# Nanobody mutations at the surface of a DUF695 domain

The target was a DUF695 domain-containing protein from Hyphomicrobiales bacteria, and the binder was a 115-residue nanobody. The site combined a largely helical face, bearing both hydrophobic and charged side chains, with neighbouring strands and acidic loops.

Target sequence: MRRKGELSRAAIDHGWPFQVALPTEDERGERLRFDRDAERFCRGLHLSLAPRQHHVCRDDKWWTIYCFAEAEHAERFRKAFDGVPFDPRERGKGRSWMKWEASPKHRGP

Starting nanobody: QVQLQESGGGLVQPGGSLRLSCAASGSVSSIRATGWYRQPPGKQREWVATISKSGDLFYADSVKGRFAISRDNAKNTVYLQMNDLKPEDTAVYYCNAKTVSTSSWGQGTQVTVSS

All structures and binding outcomes were computed, not measured. Numbering runs sequentially along each chain rather than following an antibody scheme.

At the start, the binder's framework Trp47 and CDR2 Phe58 shared the target's Phe41 and Leu45. CDR1 lay against the target's Phe81 and Asp82, while CDR3 reached its Pro23, Glu25, Glu30 and Phe34.

## Step 1: S52K/T99A/S101A

S52K/T99A/S101A left the nanobody a far weaker predicted binder. Its Ser52 had hydrogen-bonded to the backbone of target Lys79 and rested on Ala80, whereas Thr99 and Ser101 only grazed the target around Glu25. Placing a lysine beside Lys79 may have been costly, but the variant had no reliable pose, and the mutations could not be separated.

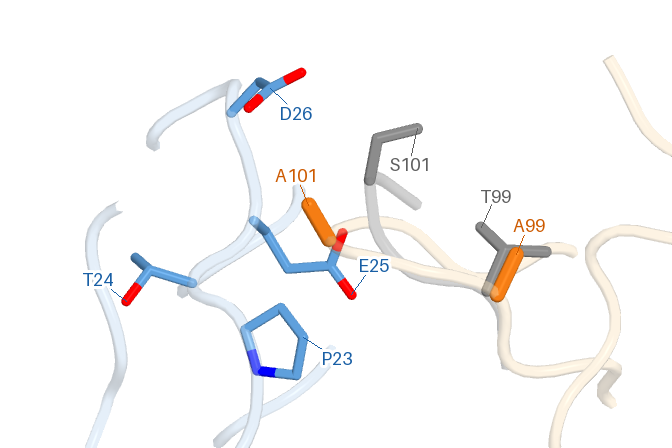
S101A and T99A laid onto the earlier pose near target Glu25 and Asp26, with old side chains gray, new ones orange and target residues blue. These views use one predicted model apiece and draw its polar contacts as dashes; the discussion ignores those that don't recur across predictions.

## Step 2: V100H

With V100H in place, the target was predicted to be engaged about as well as by the starting design, which was retained. Valine had packed against target Pro23; histidine only brushed Pro23 and Lys61, and binder Arg32 also lost its packing on Pro23. These contacts seemed dispensable.

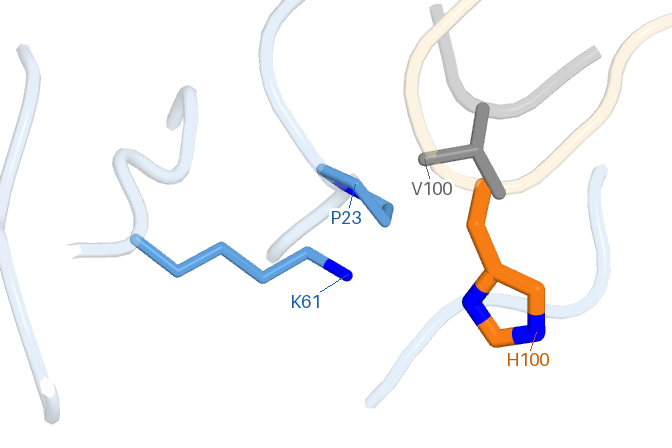
V100H beside target Pro23 and Lys61.

## Step 3: K53P

The K53P variant probably bound worse, according to the prediction. The lysine had made only a glancing contact with target Asp82. Proline removes a positive charge and restricts the backbone, either of which might have unsettled CDR2, but no dependable pose emerged.

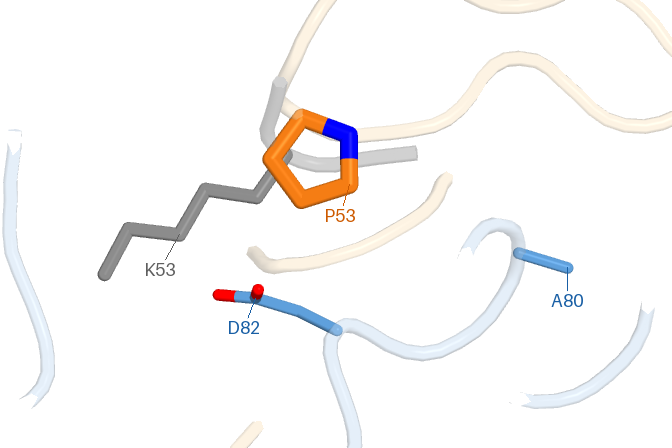
K53P near target Ala80 and Asp82.

## Step 4: S52T

The S52T variant was predicted to associate far less readily than the starting design, and could not be placed with confidence. Threonine keeps serine's hydroxyl but adds a methyl branch next to the backbone, which perhaps fitted poorly against target Lys79 and Ala80.

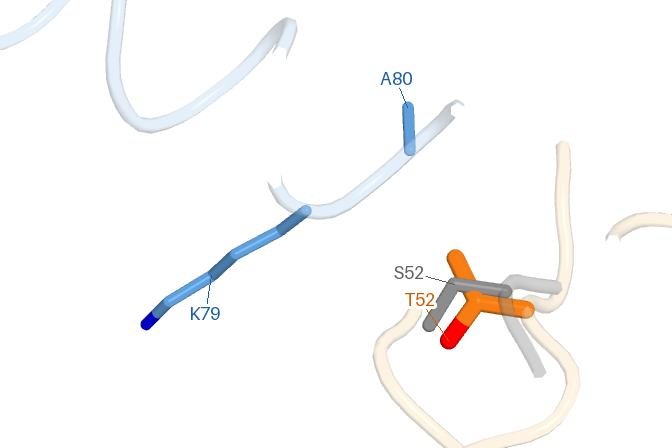
S52T next to target Lys79 and Ala80.

## Step 5: T50A/S103A

T50A/S103A gave a weaker predicted binder with an uncertain pose. Binder Thr50 had lightly touched target Phe41 and Ala80, and Ser103 had skimmed Glu25. Such faint contacts did not explain the loss.

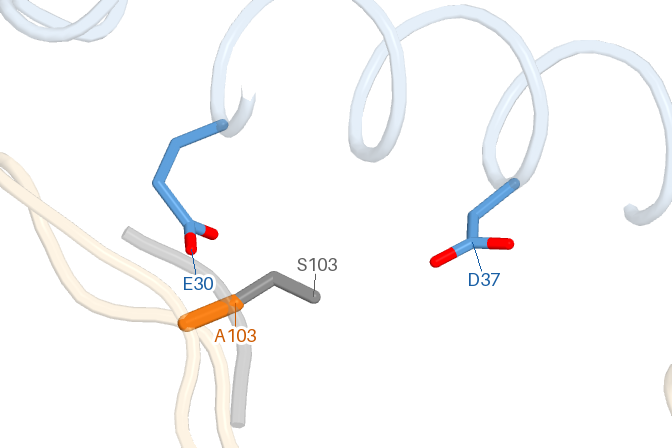
S103A near target Glu30 and Asp37.

## Step 6: D56Q/F58V/K98R

With D56Q/F58V/K98R in place, modelled engagement was far worse, and no trustworthy pose remained. Binder Phe58 had lain against target Phe41, Leu45, Arg76, Lys79 and Ala80, a surface too broad for valine to cover. That was a plausible cause, although binder Asp56, near target Lys79, and Lys98, on target Phe34, changed too.

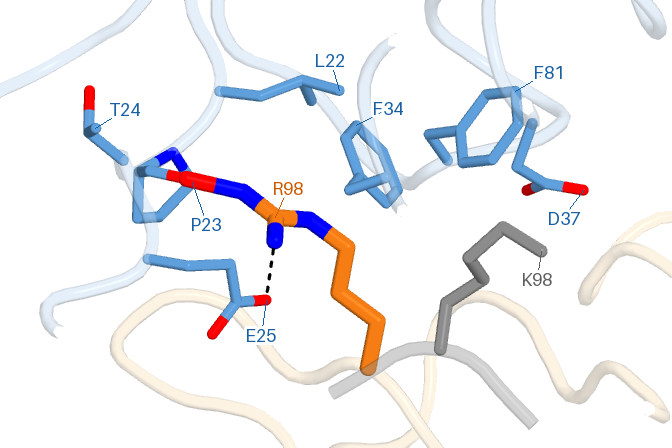
K98R among target Glu25, Phe34, Asp37 and Phe81.

## Step 7: D56S/F58H

The D56S/F58H variant was expected to bind far worse. Histidine keeps a flat ring but is smaller and more polar than phenylalanine, probably a poor match for target Phe41 and Leu45. Serine also removed a negative charge near target Lys79, and the unresolved pose left their shares unknown.

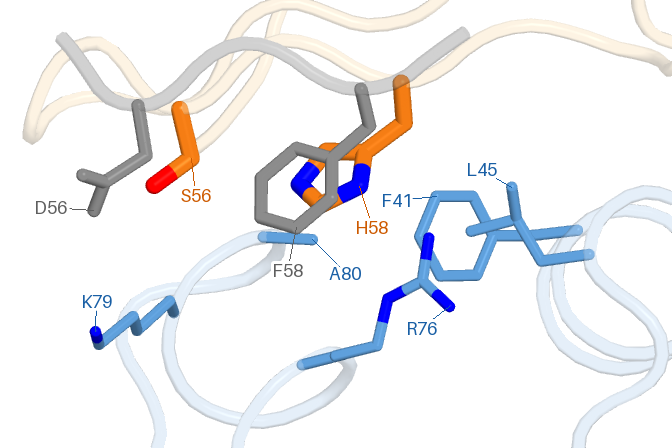
F58H and D56S by target Phe41, Leu45, Arg76 and Lys79.

## Step 8: F58D

The F58D variant associated less readily in the prediction, without settling into a reliable pose. Aspartate might seem suited to target Arg76 and Lys79, but the result suggested that this pocket needed nonpolar coverage more than an opposite charge.

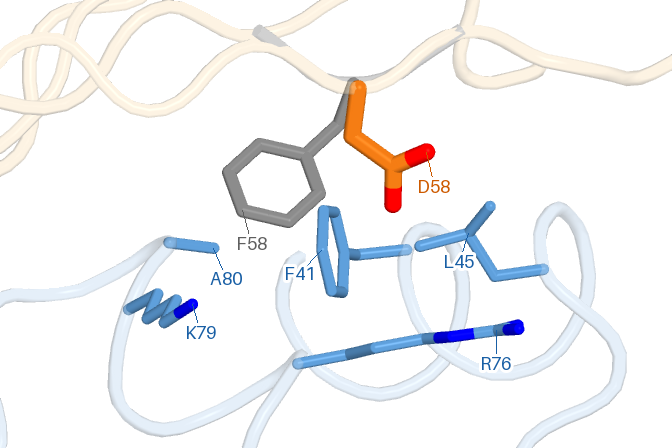
F58D laid onto the earlier pose among target Phe41, Leu45, Arg76 and Lys79.

## Step 9: S52R/K98R

S52R/K98R left a far weaker predicted binder, again with no credible placement. One arginine replaced the small hydrogen-bonding serine beside target Lys79, and the other put a broader charged group by target Phe34. Either could have been responsible, and the starting design remained the best so far.

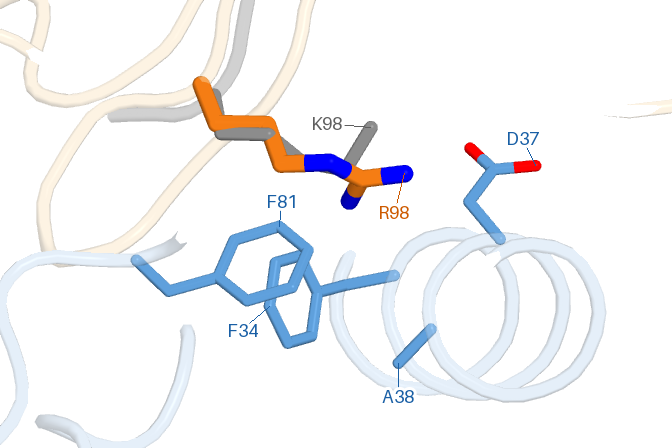
K98R laid onto the earlier pose near target Phe34, Asp37 and Phe81.

## Step 10: S101N

With S101N in place, the target was predicted to be engaged better. Serine had only grazed target Glu25, Asp26 and Glu30. Asparagine packed against Asp26 and hydrogen-bonded to it, including backbone to backbone; its longer polar side chain apparently suited this acidic loop. Elsewhere, binder Arg32 gained a salt bridge to target Asp82, and binder Ser103 a hydrogen bond to target Glu25. S101N was carried forward.

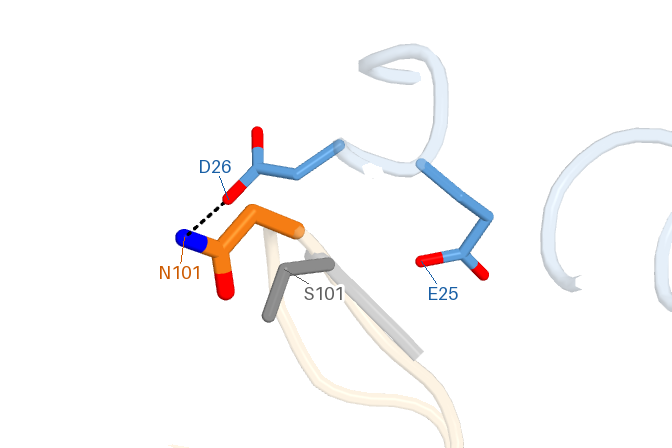
S101N beside target Glu25 and Asp26.

## Step 11: A33N/K98M

The A33N/K98M variant probably bound better still, by the computed estimate. At binder position 33, alanine's packing on target Phe81 gave way to a hydrogen bond with the backbone of Ala80. Binder Lys98 had by then been salt-bridged to target Glu25 while touching Phe34. Methionine gave up that bridge and nestled among Phe34, Asp37, Ala38 and Phe81, a largely hydrophobic setting that plausibly suited an uncharged chain.

Binder Thr50, Asp56 and Ser103 gained contacts with target Phe41, Lys79 and Asp37, respectively, while the framework lost some with target Asp37 and Arg40. Both mutations were kept, although neither could be credited alone.

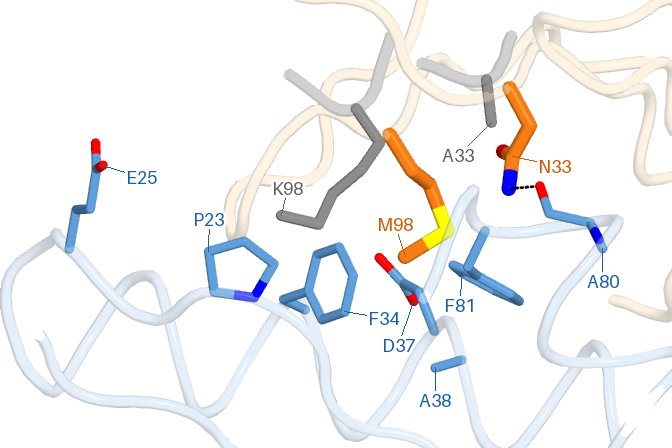
K98M and A33N near target Phe34, Asp37, Ala80 and Phe81.

## Step 12: S52G/Y59F

The S52G/Y59F variant was predicted to associate about as readily as the best design so far, and was not adopted. Glycine reduced serine's packing on target Ala80 to a light touch, and position 59 skimmed target Leu45 with either ring. Neither hydroxyl appeared essential in this background.

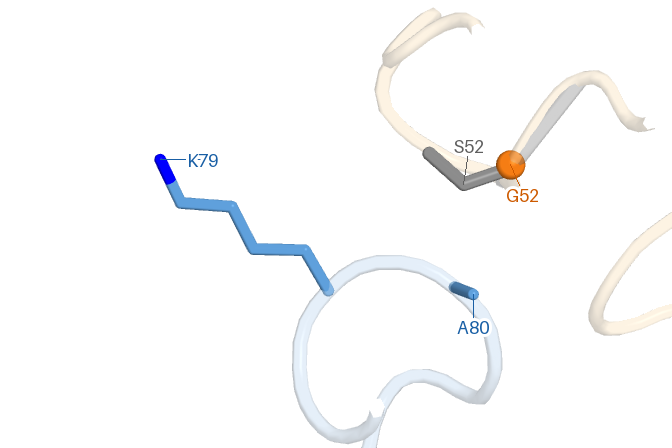
S52G beside target Lys79 and Ala80.

## Step 13: R32K/N33H/Y59L

R32K/N33H/Y59L made a far weaker predicted binder with no dependable pose. Binder Arg32 had packed on target Phe81 and paired with Asp82, while Tyr59 was peripheral. A histidine ring may have been unable to reproduce Asn33's hydrogen bond to the target's Ala80 backbone, but that mutation was not isolated.

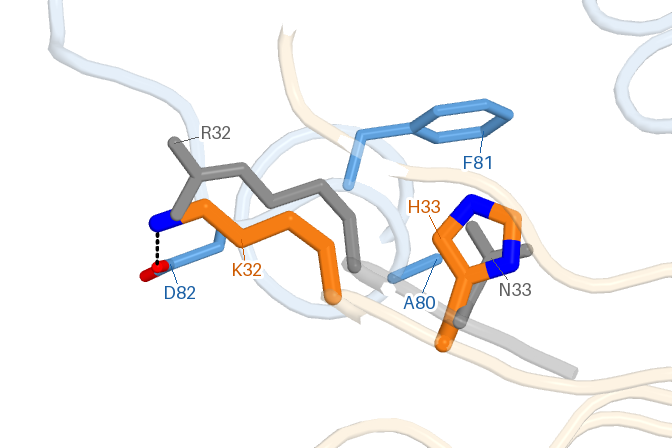
R32K and N33H near target Ala80, Phe81 and Asp82.

## Step 14: S52W

With S52W in place, predicted engagement was worse. Tryptophan extended beyond target Ala80 to Phe41, Arg76 and Lys79. Binder Asn33 also reached Phe41, but Trp47 and Thr50 lost their packing on it, and Asp56 lost target Lys79. The large ring seemed to gain contacts at its neighbours' expense.

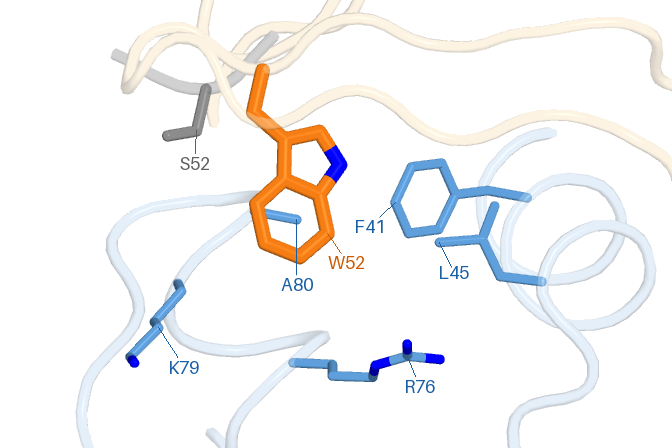
S52W among target Phe41, Arg76, Lys79 and Ala80.

## Step 15: F58I

The F58I variant was expected to bind far worse. Isoleucine still packed on target Phe41 and Leu45 but no longer on Arg76, Lys79 or Ala80. Hydrophobicity alone was apparently insufficient: the phenyl ring spanned both sides of the pocket.

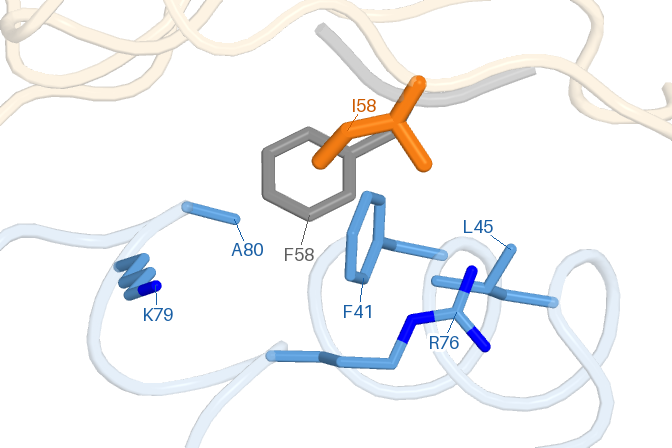
F58I with target Phe41, Leu45, Arg76, Lys79 and Ala80.

## Step 16: R32K/V100D

The R32K/V100D variant associated about as readily as the best design so far in the prediction, and was set aside. Lysine preserved the salt bridge to target Asp82 but not the packing on Phe81. Aspartate kept valine's contact with target Pro23 and lost that with Glu25. This tolerance suggested that R32K alone had not caused the drop in step 13.

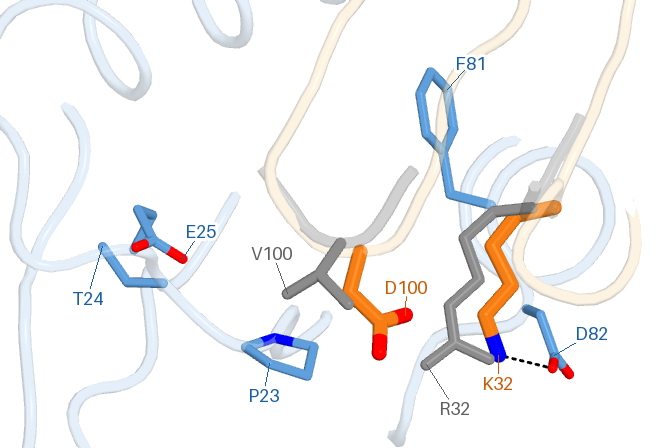
R32K and V100D near target Pro23, Glu25, Phe81 and Asp82.

## Step 17: V100R

V100R left an equally good predicted binder and was not kept. Arginine, like aspartate, packed on target Pro23 and lost Glu25. Charge at this position seemed to matter little by itself.

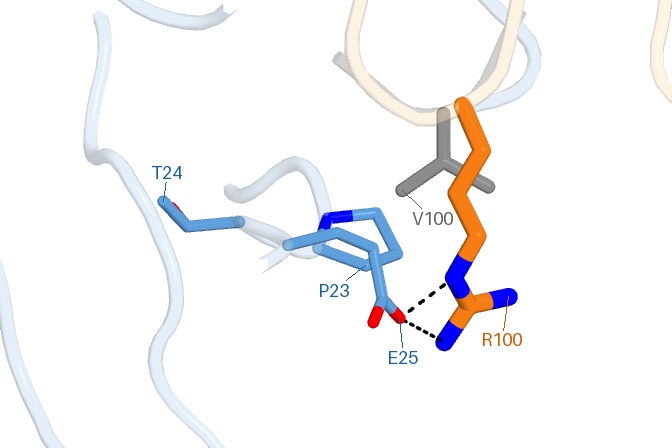
V100R beside target Pro23, Thr24 and Glu25.

## Step 18: R32V/V100R/T102Q

With R32V/V100R/T102Q in place, the target was predicted to be engaged better, and all were kept. Binder Val32 gave up the salt bridge but packed on target Phe81 and Asp82. Binder Arg100 stayed on target Pro23 and now hydrogen-bonded to the Asp82 backbone, perhaps using room vacated by Arg32. Position 102 exchanged packing on target Glu30 for a hydrogen bond to Glu25, while binder Ser52 lost its packing on target Ala80. Since V100R alone had been neutral, the gain presumably required at least one of its partners.

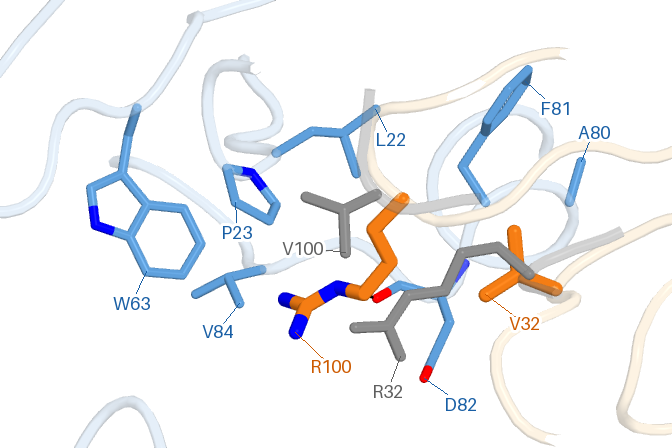
V100R and R32V near target Pro23, Phe81 and Asp82.

## The resulting design

The best design overall carried R32V/A33N/K98M/V100R/S101N/T102Q. It had a confidently modelled interface and was predicted to bind far better than the start.

Final nanobody: QVQLQESGGGLVQPGGSLRLSCAASGSVSSIVNTGWYRQPPGKQREWVATISKSGDLFYADSVKGRFAISRDNAKNTVYLQMNDLKPEDTAVYYCNAMTRNQSSWGQGTQVTVSS

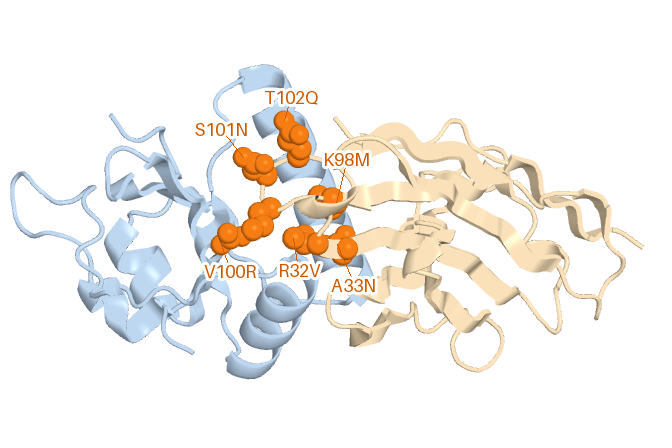
The final complex, with the target pale blue, the binder pale orange and the side chains that differ from the start as orange spheres.

## What the predictions favored

The predictions favored a hydrophobic centre. Binder Phe58 spanned target Phe41, Leu45, Arg76 and Ala80, with the never-mutated Trp47 alongside, and Met98 covered target Phe34 and Phe81.

Around this centre, they favored neutral polar groups: binder Asn33 at the target's Ala80 backbone, Asn101 and Gln102 by the acidic loop at Glu25, and Ser103 and Trp105 hydrogen-bonding to Asp37. Binder positions 32 and 100 were permissive, with valine and arginine doing well alongside Gln102.

The clearest things to avoid were replacing binder Phe58, introducing proline at 53, and putting a branched or bulky residue at 52, where only serine and glycine were tolerated. Arginine at 98 and histidine at 33 also accompanied predicted losses, but only in combination with other mutations.